# Fitting a minibinder to an iron-molybdenum cofactor biosynthesis domain

The surface this binder covers is a patchwork of loops and the first turns of two helices. It includes a pair of arginines, a histidine, and stretches rich in glycine, alanine and proline. It belongs to our target, a dinitrogenase iron-molybdenum cofactor biosynthesis domain-containing protein from Thermotogota.

Target sequence: MKVLVTAEGDTAQASVCGRLARAPYFLIYDTQTEQWTSYANPYQQEHGMGSRFAQFAAQKGVQVVLGAAPGPNAKAALDTLGIKFALATGVTAQEALSQYLATHA

Starting binder, 90 residues: SHHFKDKKAFEKFVKQFFDIVGKIYKKNPELAKLVANTFIEAYNNAKSAKEFLETLLKAIEKYEEEYKNSPTLKYLYWIEEITDQLLALQ

Computed backbone of the complex, before any changes:
Amino acid sequence: MKVLVTAEGDTAQASVCGRLARAPYFLIYDTQTEQWTSYANPYQQEHGMGSRFAQFAAQKGVQVVLGAAPGPNAKAALDTLGIKFALATGVTAQEALSQYLATHA
Amino acid sequence: SHHFKDKKAFEKFVKQFFDIVGKIYKKNPELAKLVANTFIEAYNNAKSAKEFLETLLKAIEKYEEEYKNSPTLKYLYWIEEITDQLLALQ
Repeated sequence: MKVLVTAEGDTAQASVCGRLARAPYFLIYDTQTEQWTSYANPYQQEHGMGSRFAQFAAQKGVQVVLGAAPGPNAKAALDTLGIKFALATGVTAQEALSQYLATHA
Repeated sequence: SHHFKDKKAFEKFVKQFFDIVGKIYKKNPELAKLVANTFIEAYNNAKSAKEFLETLLKAIEKYEEEYKNSPTLKYLYWIEEITDQLLALQ
């Protein structure tokens, strides 16, 4: 399973970003390999970010997004693509992941 | 309405926009009034759909910085997202 966390930096110790689709970094954890992969947001300076974010997550095979609450377009796109969302604020990306896995694994 | 290619998308945007303004109003009536007036002024002064949405987006981004410590900040982000999405379709 792949879990995406929207973050302020490129490591799992970075804070979860208060923006979802506009976050500077997308961190993807693969539960099978137990590895994090970081991506600088390729769309941060573009328009249509709610839809672009959901497409990016789908292209990477992400099944769950952890972060700030999605806006209406991001929510609709994630729902259409079957990508789950869970709220994570005020924690690091690693803490968000650990909390999610403890209640869903 | 301005020169919107997809009038149904615009109508959906207007409904979403003012629904979110209603959520702002419950917590900060002055900010809700400011955002609503900004919409109206941007709409009335713009020469095109793109100019309207760009003007609106810039103003909302300014309010996000001004209200960055407010519980209403998330609603400004939602307004930015729907405005940005409609702008991408122009």

Every structure and outcome here comes from a computer prediction, and none has been confirmed by experiment. Each mutant is built on, and compared with, the best design so far, which we call the baseline. The first baseline is the starting binder, which cannot be placed on the target with any confidence.

Mutant 1. Leu87Gln, in the binder's fourth helix, lowers predicted affinity relative to the baseline. A greasy side chain becomes a polar amide, but neither version has a reliable position on the target, so contacts cannot explain the drop.

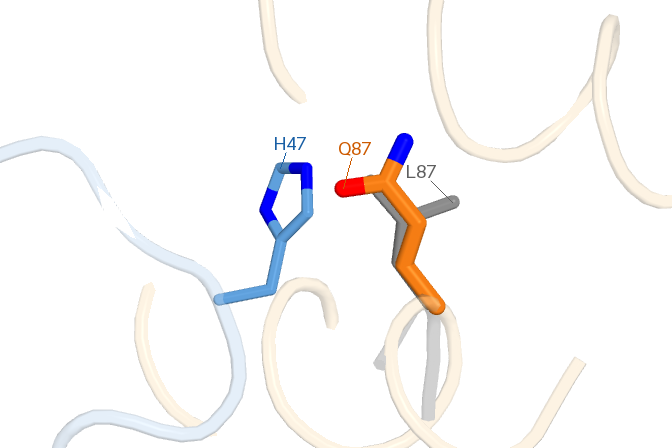
Leu87Gln and target His47, with the old side chain in gray, the new one in orange and the target in blue. In every panel, a dashed line is a polar contact in that particular model; only those that persist from model to model count as bonds in the text.

Mutant 2. With Glu81Ala, also in helix 4, the binder is predicted to hold the target less tightly. Alanine removes a negative charge and most of the side chain. Placement stays uncertain, so we cannot tell which loss matters.

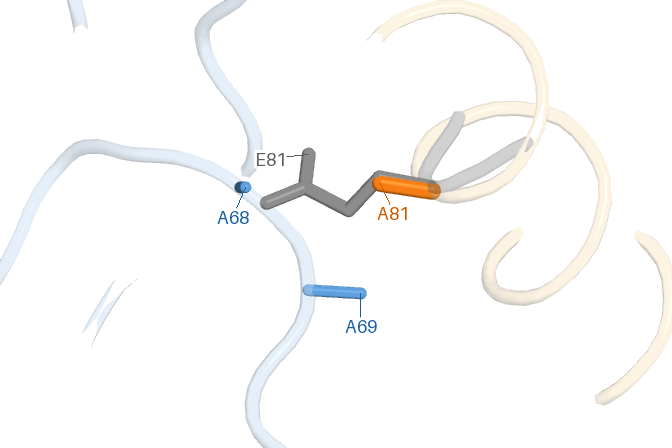
Glu81Ala with target Ala68 and Ala69, the old binder laid onto the new pose.

Mutant 3. What Asp84Asn produces is weaker predicted binding. This helix 4 mutation keeps roughly the same shape while removing the charge. That hints at a use for the carboxylate, though there are no trustworthy contacts to check.

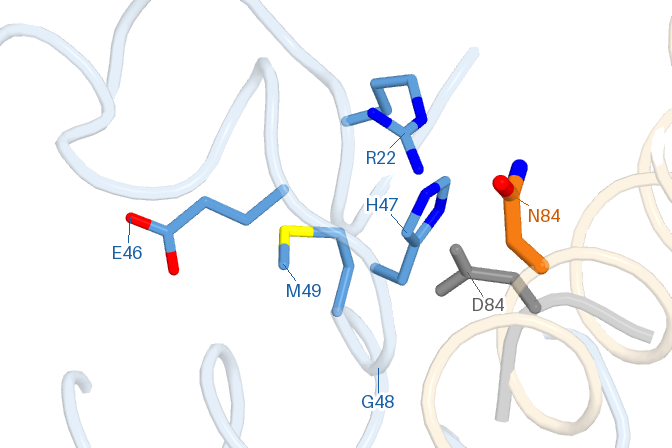
Asp84Asn with target Arg22, His47 and Gly48.

Mutant 4. Ala88Gln, near the end of helix 4, decreases computed affinity. A methyl group gives way to a longer, flexible polar side chain, and the binder still finds no definite place to sit.

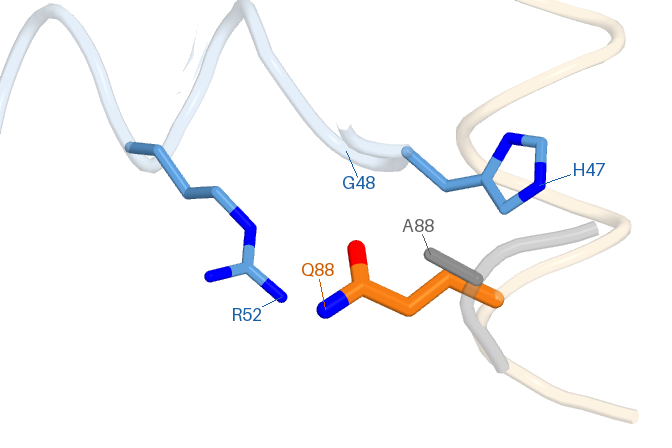
Ala88Gln with target His47, Gly48 and Arg52.

Mutant 5. With Glu81Leu, the binder is expected to bind less tightly. Leucine offers bulk that alanine lacks, yet both fall short of glutamate. Losing the acid may be the common cause, although the docking remains unresolved.

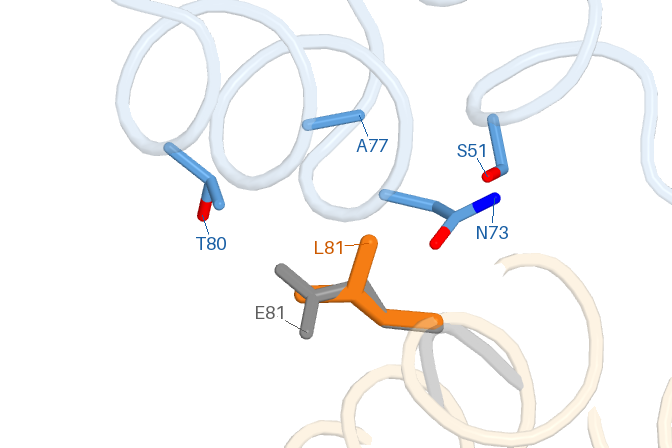
Glu81Leu with target Ser51, Asn73, Ala77 and Thr80, the old binder laid onto the new pose.

Mutant 6. Asp84Thr produces weaker modelled binding. Threonine branches close to the backbone, which helices tend to dislike, but asparagine also loses ground here without that branch. The missing charge is the simpler guess, again with no dependable complex to inspect.

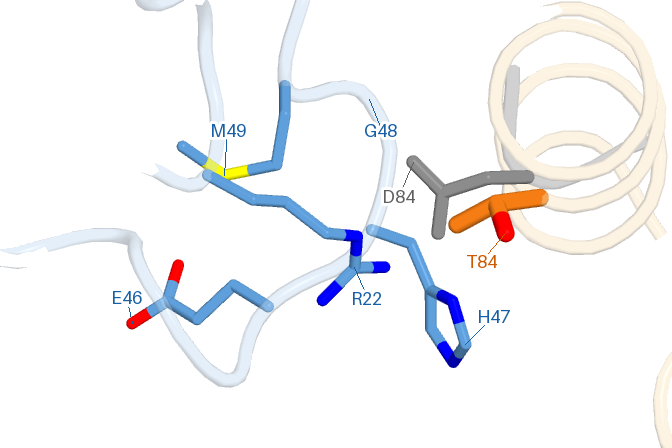
Asp84Thr with target Arg22, His47 and Gly48.

Mutant 7. Glu80Gln and Glu81Tyr together reduce predicted affinity. Two neighboring acids on helix 4 become an amide and an aromatic ring. The binding geometry is still unclear, and the two effects cannot be separated.

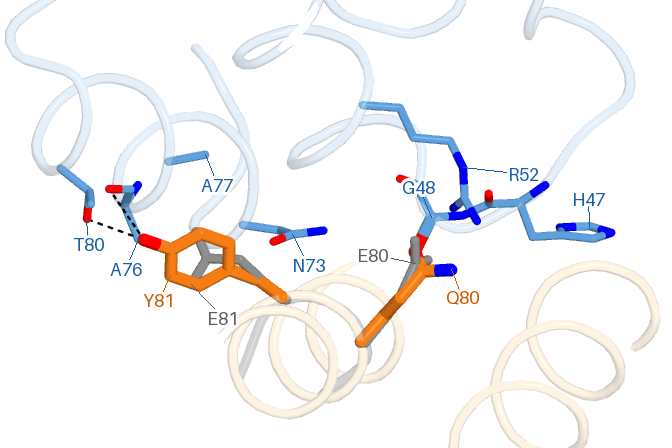
Glu80Gln and Glu81Tyr with target residues including His47, Arg52 and Asn73, the old binder laid onto the new pose.

Mutant 8. With Glu80Met and Ala88Leu, the binder's predicted grip loosens. Both mutations add hydrophobic surface to helix 4. Such surface generally helps when it has a matching patch to lie against, and no convincing fit emerges here.

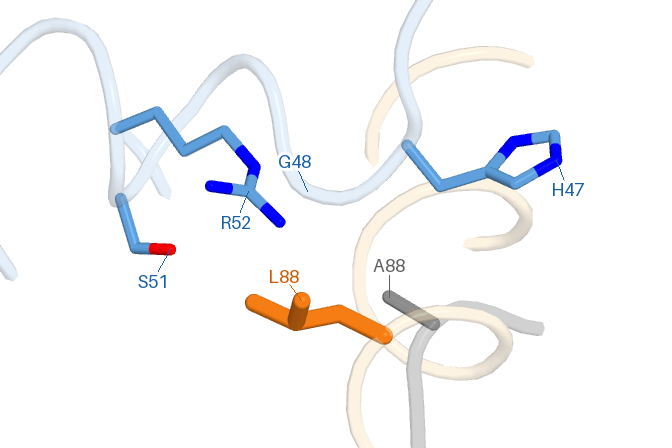
Ala88Leu with target His47, Gly48, Ser51 and Arg52.

Mutant 9. What Ala88Ile gives is weaker computed binding. Glutamine and isoleucine differ in polarity but are both larger than alanine, so this position may prefer something small. Without a settled placement, that is only an inference. The starting design remains the baseline.

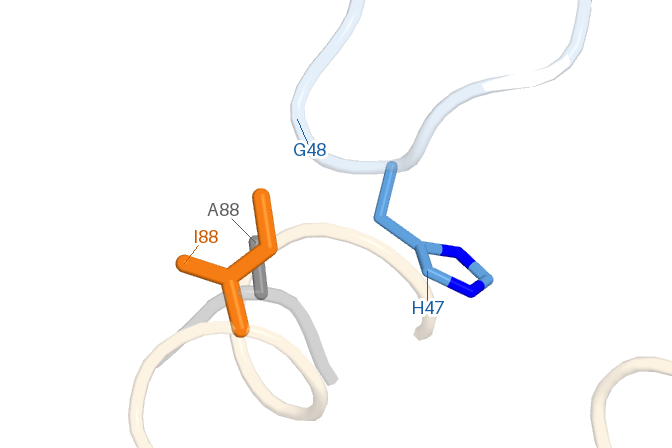
Ala88Ile with target His47 and Gly48.

Mutant 10. Lys74Gln, early in helix 4, increases predicted affinity. The binder now takes up a well-defined position, with its Gln74 hydrogen bonding to the backbone of target Ala69. A neutral amide can both donate and accept hydrogen bonds, which suits an exposed loop. Shedding a positive charge may also ease the approach to a surface bearing arginines. This mutant becomes the baseline.

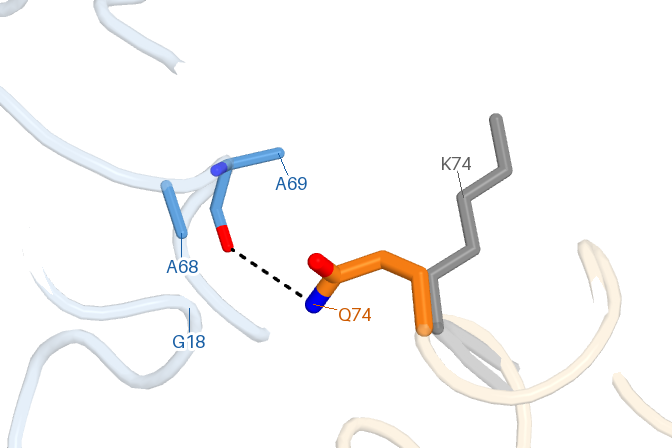
Lys74Gln with target Gly18, Ala68 and Ala69.

Mutant 11. With Gln16Phe in helix 1 and Leu57Lys in helix 3, the binder is predicted to bind far less tightly. In the baseline, binder Gln16 just grazes target Pro72, and binder Leu57 grazes target His47. After the mutations, the binder can no longer be reliably placed. Such faint contacts hardly explain so large a loss. Perhaps the binder's own helix packing is disturbed, but neither mutation can be singled out, and both are dropped.

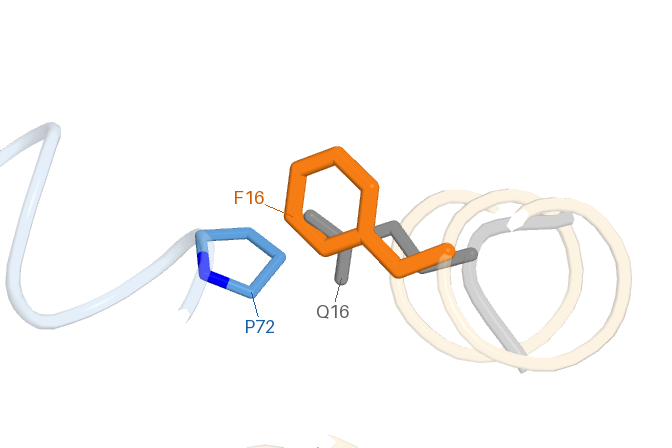
Gln16Phe with target Pro72.

Mutant 12. What Gln85Asp in helix 4 produces is much tighter predicted binding. The old glutamine rests against target Gly48 and Asn73 and hydrogen bonds to Ser51. The shorter aspartate also nestles against target Gly50 and Ser51, bonding to both of their backbones and to the side chains of Ser51 and Asn73. Gly50 and Ser51 lie in the first turn of a helix, where backbone NH groups lack their usual partners, so the carboxylate probably acts as a cap. The surroundings adjust too. Binder Gln16 now leans on target Pro72 and bonds to Asn73, and binder Trp78 meets target Ala69. Meanwhile, binder Glu81 lets go of target Asn73, and binder Gln74 loses its bond to target Ala69. Asp85 joins Gln74 in the baseline.

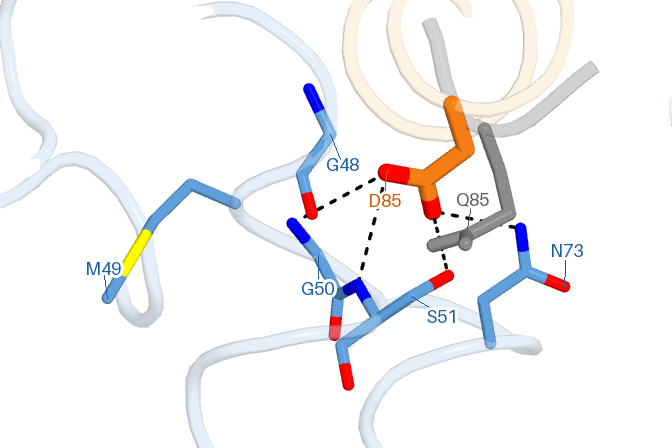
Gln85Asp with target Gly48, Met49, Gly50, Ser51 and Asn73.

Mutant 13. Lys15Ser, in helix 1, leaves predicted affinity about level with the baseline. Neither side chain keeps any consistent contact with the target. A salt bridge appears elsewhere, between binder Glu64 and target Arg19, but brings no clear benefit, and the mutation is not kept.

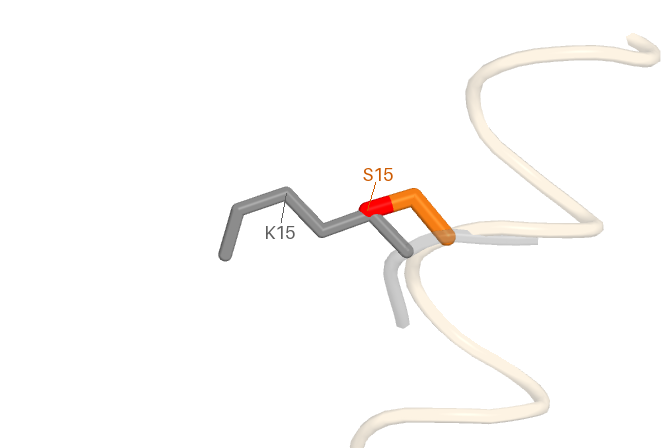
Lys15Ser, with no target residue close enough to be drawn.

Mutant 14. With Ala42Ile in helix 2 and Glu64Ala in helix 3, the binder is expected to bind much more tightly. Position 42 has no lasting target contact before or after, and position 64 only brushes target Arg19 in either form. The contacts that change are elsewhere: target Arg22 switches its salt bridge from binder Asp84 to binder Glu61, and the backbone of Asp84 gains a hydrogen bond to the backbone of target Gly48. The benefit therefore looks indirect, perhaps a shift in how the helices sit together. Neither mutation can take sole credit, and both enter the baseline.

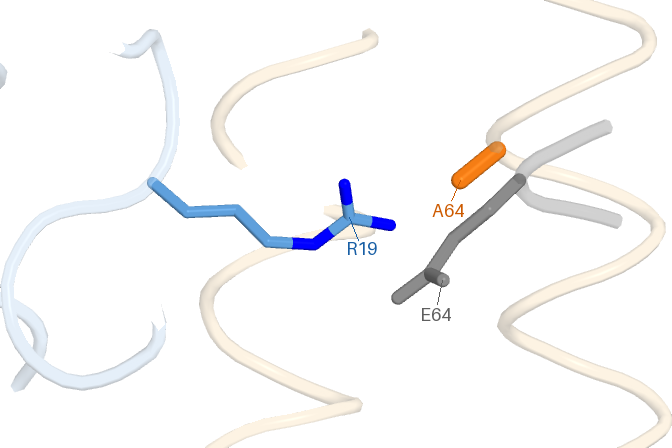
Glu64Ala with target Arg19.

Mutant 15. Asp85Lys produces far weaker modelled binding. The aspartate's hydrogen bonds to target Gly50, Ser51 and Asn73 give way to a complex with no reliable arrangement at all. Lysine is long, positive and unable to accept hydrogen bonds at its charged tip, which makes it a poor match for the start of a helix. The order at this position, aspartate over glutamine and over lysine, fits the capping idea. Asp85 stays.

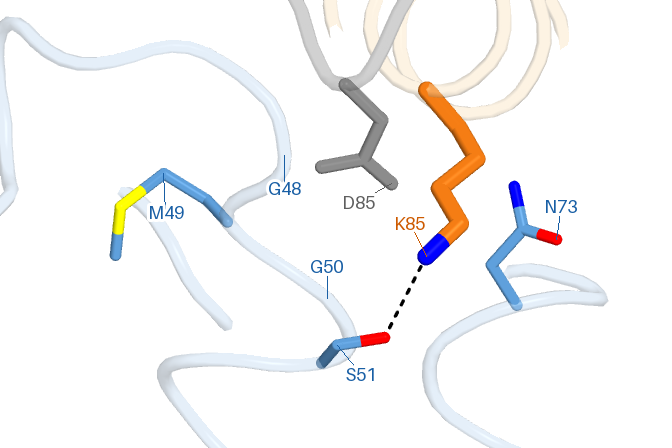
Asp85Lys with target Gly48, Met49, Gly50, Ser51 and Asn73.

Mutant 16. Trp78Phe and Glu80Asp, both in helix 4, sharply decrease computed affinity. Tryptophan lies along target Ala69, Pro70 and Gly71 and hydrogen bonds to the Ala69 backbone. Phenylalanine covers the same stretch and reaches Pro72, but has no ring NH to make that bond. The shorter acid at binder position 80 keeps the salt bridges to target Arg19 and Arg22. Nearby, binder Tyr77 leaves target Gly18, and binder Asp84 trades its backbone-to-backbone bond with target Gly48 for a salt bridge to Arg22. New contacts from binder Gln74 to target Gly18 and from binder Glu81 to target Gly71 do not compensate. The lost hydrogen bonds are a plausible cause, though either mutation could be responsible, and neither is kept.

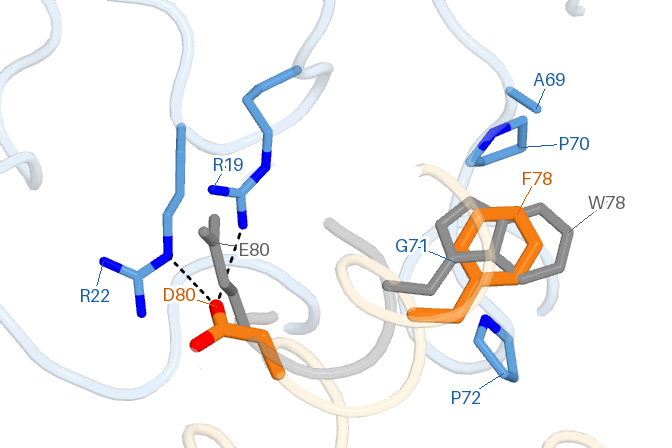
Trp78Phe and Glu80Asp with target Arg19, Arg22 and Ala69 through Pro72.

Mutant 17. With Ile82Ser, in helix 4, the binder is predicted to bind about as tightly as before. Isoleucine sits against target Pro72, whereas the small, polar serine scarcely reaches it. This hydrophobic contact seems to contribute little. With no clear gain, the baseline keeps Ile82.

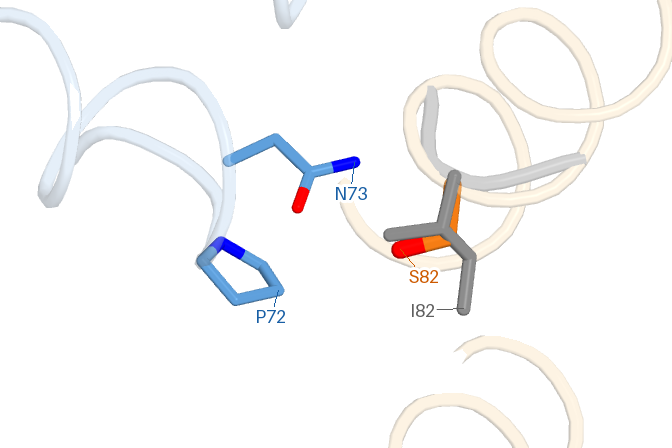
Ile82Ser with target Pro72 and Asn73.

Mutant 18. What Asp84Ile produces is much weaker predicted binding. Aspartate lies against target Arg22 and His47, hydrogen bonds to His47, and holds the Gly48 backbone through both its side chain and its own backbone. Isoleucine retains only the Arg22 contact. The damage spreads to binder Asp85, which loses its contact with target Gly48 and its hydrogen bonds to Ser51. Asp84 probably helps hold this target loop in register for its neighbor, and the earlier losses with asparagine and threonine also point to a preference for aspartate.

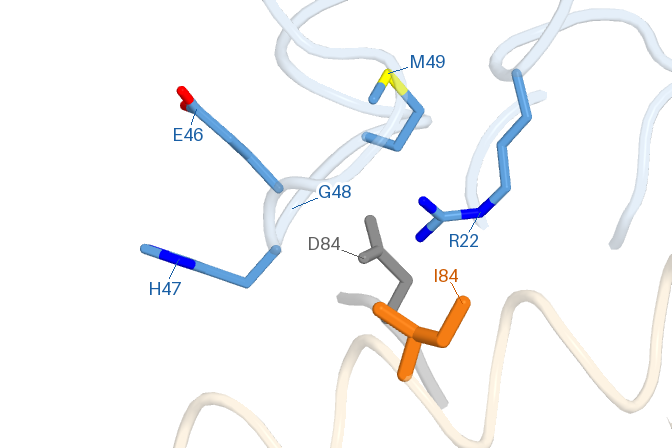
Asp84Ile with target Arg22, His47 and Gly48.

The best design overall is mutant 14, which carries Ala42Ile, Glu64Ala, Lys74Gln and Gln85Asp. It has a confidently modelled interface and is predicted to bind far better than the starting design.

Final sequence: SHHFKDKKAFEKFVKQFFDIVGKIYKKNPELAKLVANTFIEIYNNAKSAKEFLETLLKAIEKYAEEYKNSPTLQYLYWIEEITDDLLALQ

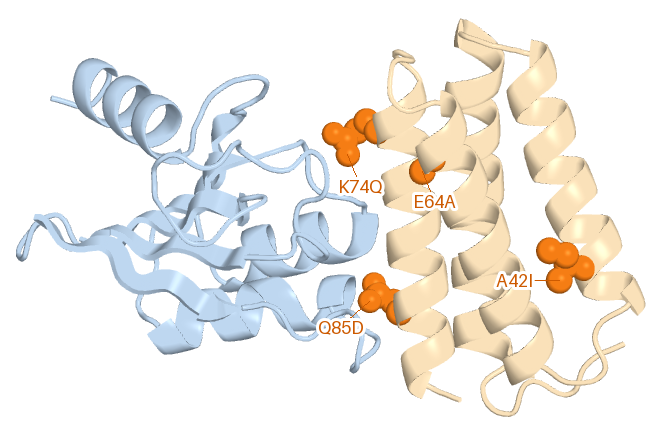
The whole final complex, with the target in pale blue, the binder in pale orange and the side chains that differ from the start as orange spheres.

So what does this target want from a binder? The predictions favor an acid-rich helix 4 that meets the target's exposed backbone. At its center are two aspartates: Asp85 at the start of the target helix containing Gly50 and Ser51, and Asp84 against target His47 and Gly48. They also favor tryptophan at 78, which covers target Ala69 through Gly71 while donating a hydrogen bond, together with glutamate at 80, which pairs with target Arg19 and Arg22. The evidence for those two comes only from double mutants.

Around that core, binder Tyr77 covers target Gly18 and Arg19, binder Glu81 meets target Ala21 and Gly50, and binder Leu87 and the small Ala88 rest on target His47. From the other helices, Gln16 reaches target Pro72 and Asn73, and Glu61 pairs with target Arg22. The predictions also prefer glutamine to lysine at binder position 74 and favor Ile42 with Ala64, while positions 15 and 82 tolerate serine.

The changes they most strongly disfavor are lysine at 85, isoleucine at 84, shrinking 78 and 80 together, and combining Phe16 with Lys57. More broadly, they argue against trading the acids of helix 4 for neutral or greasy side chains. On this surface, predicted binding seems to depend most on well-placed hydrogen bonds to the target's backbone.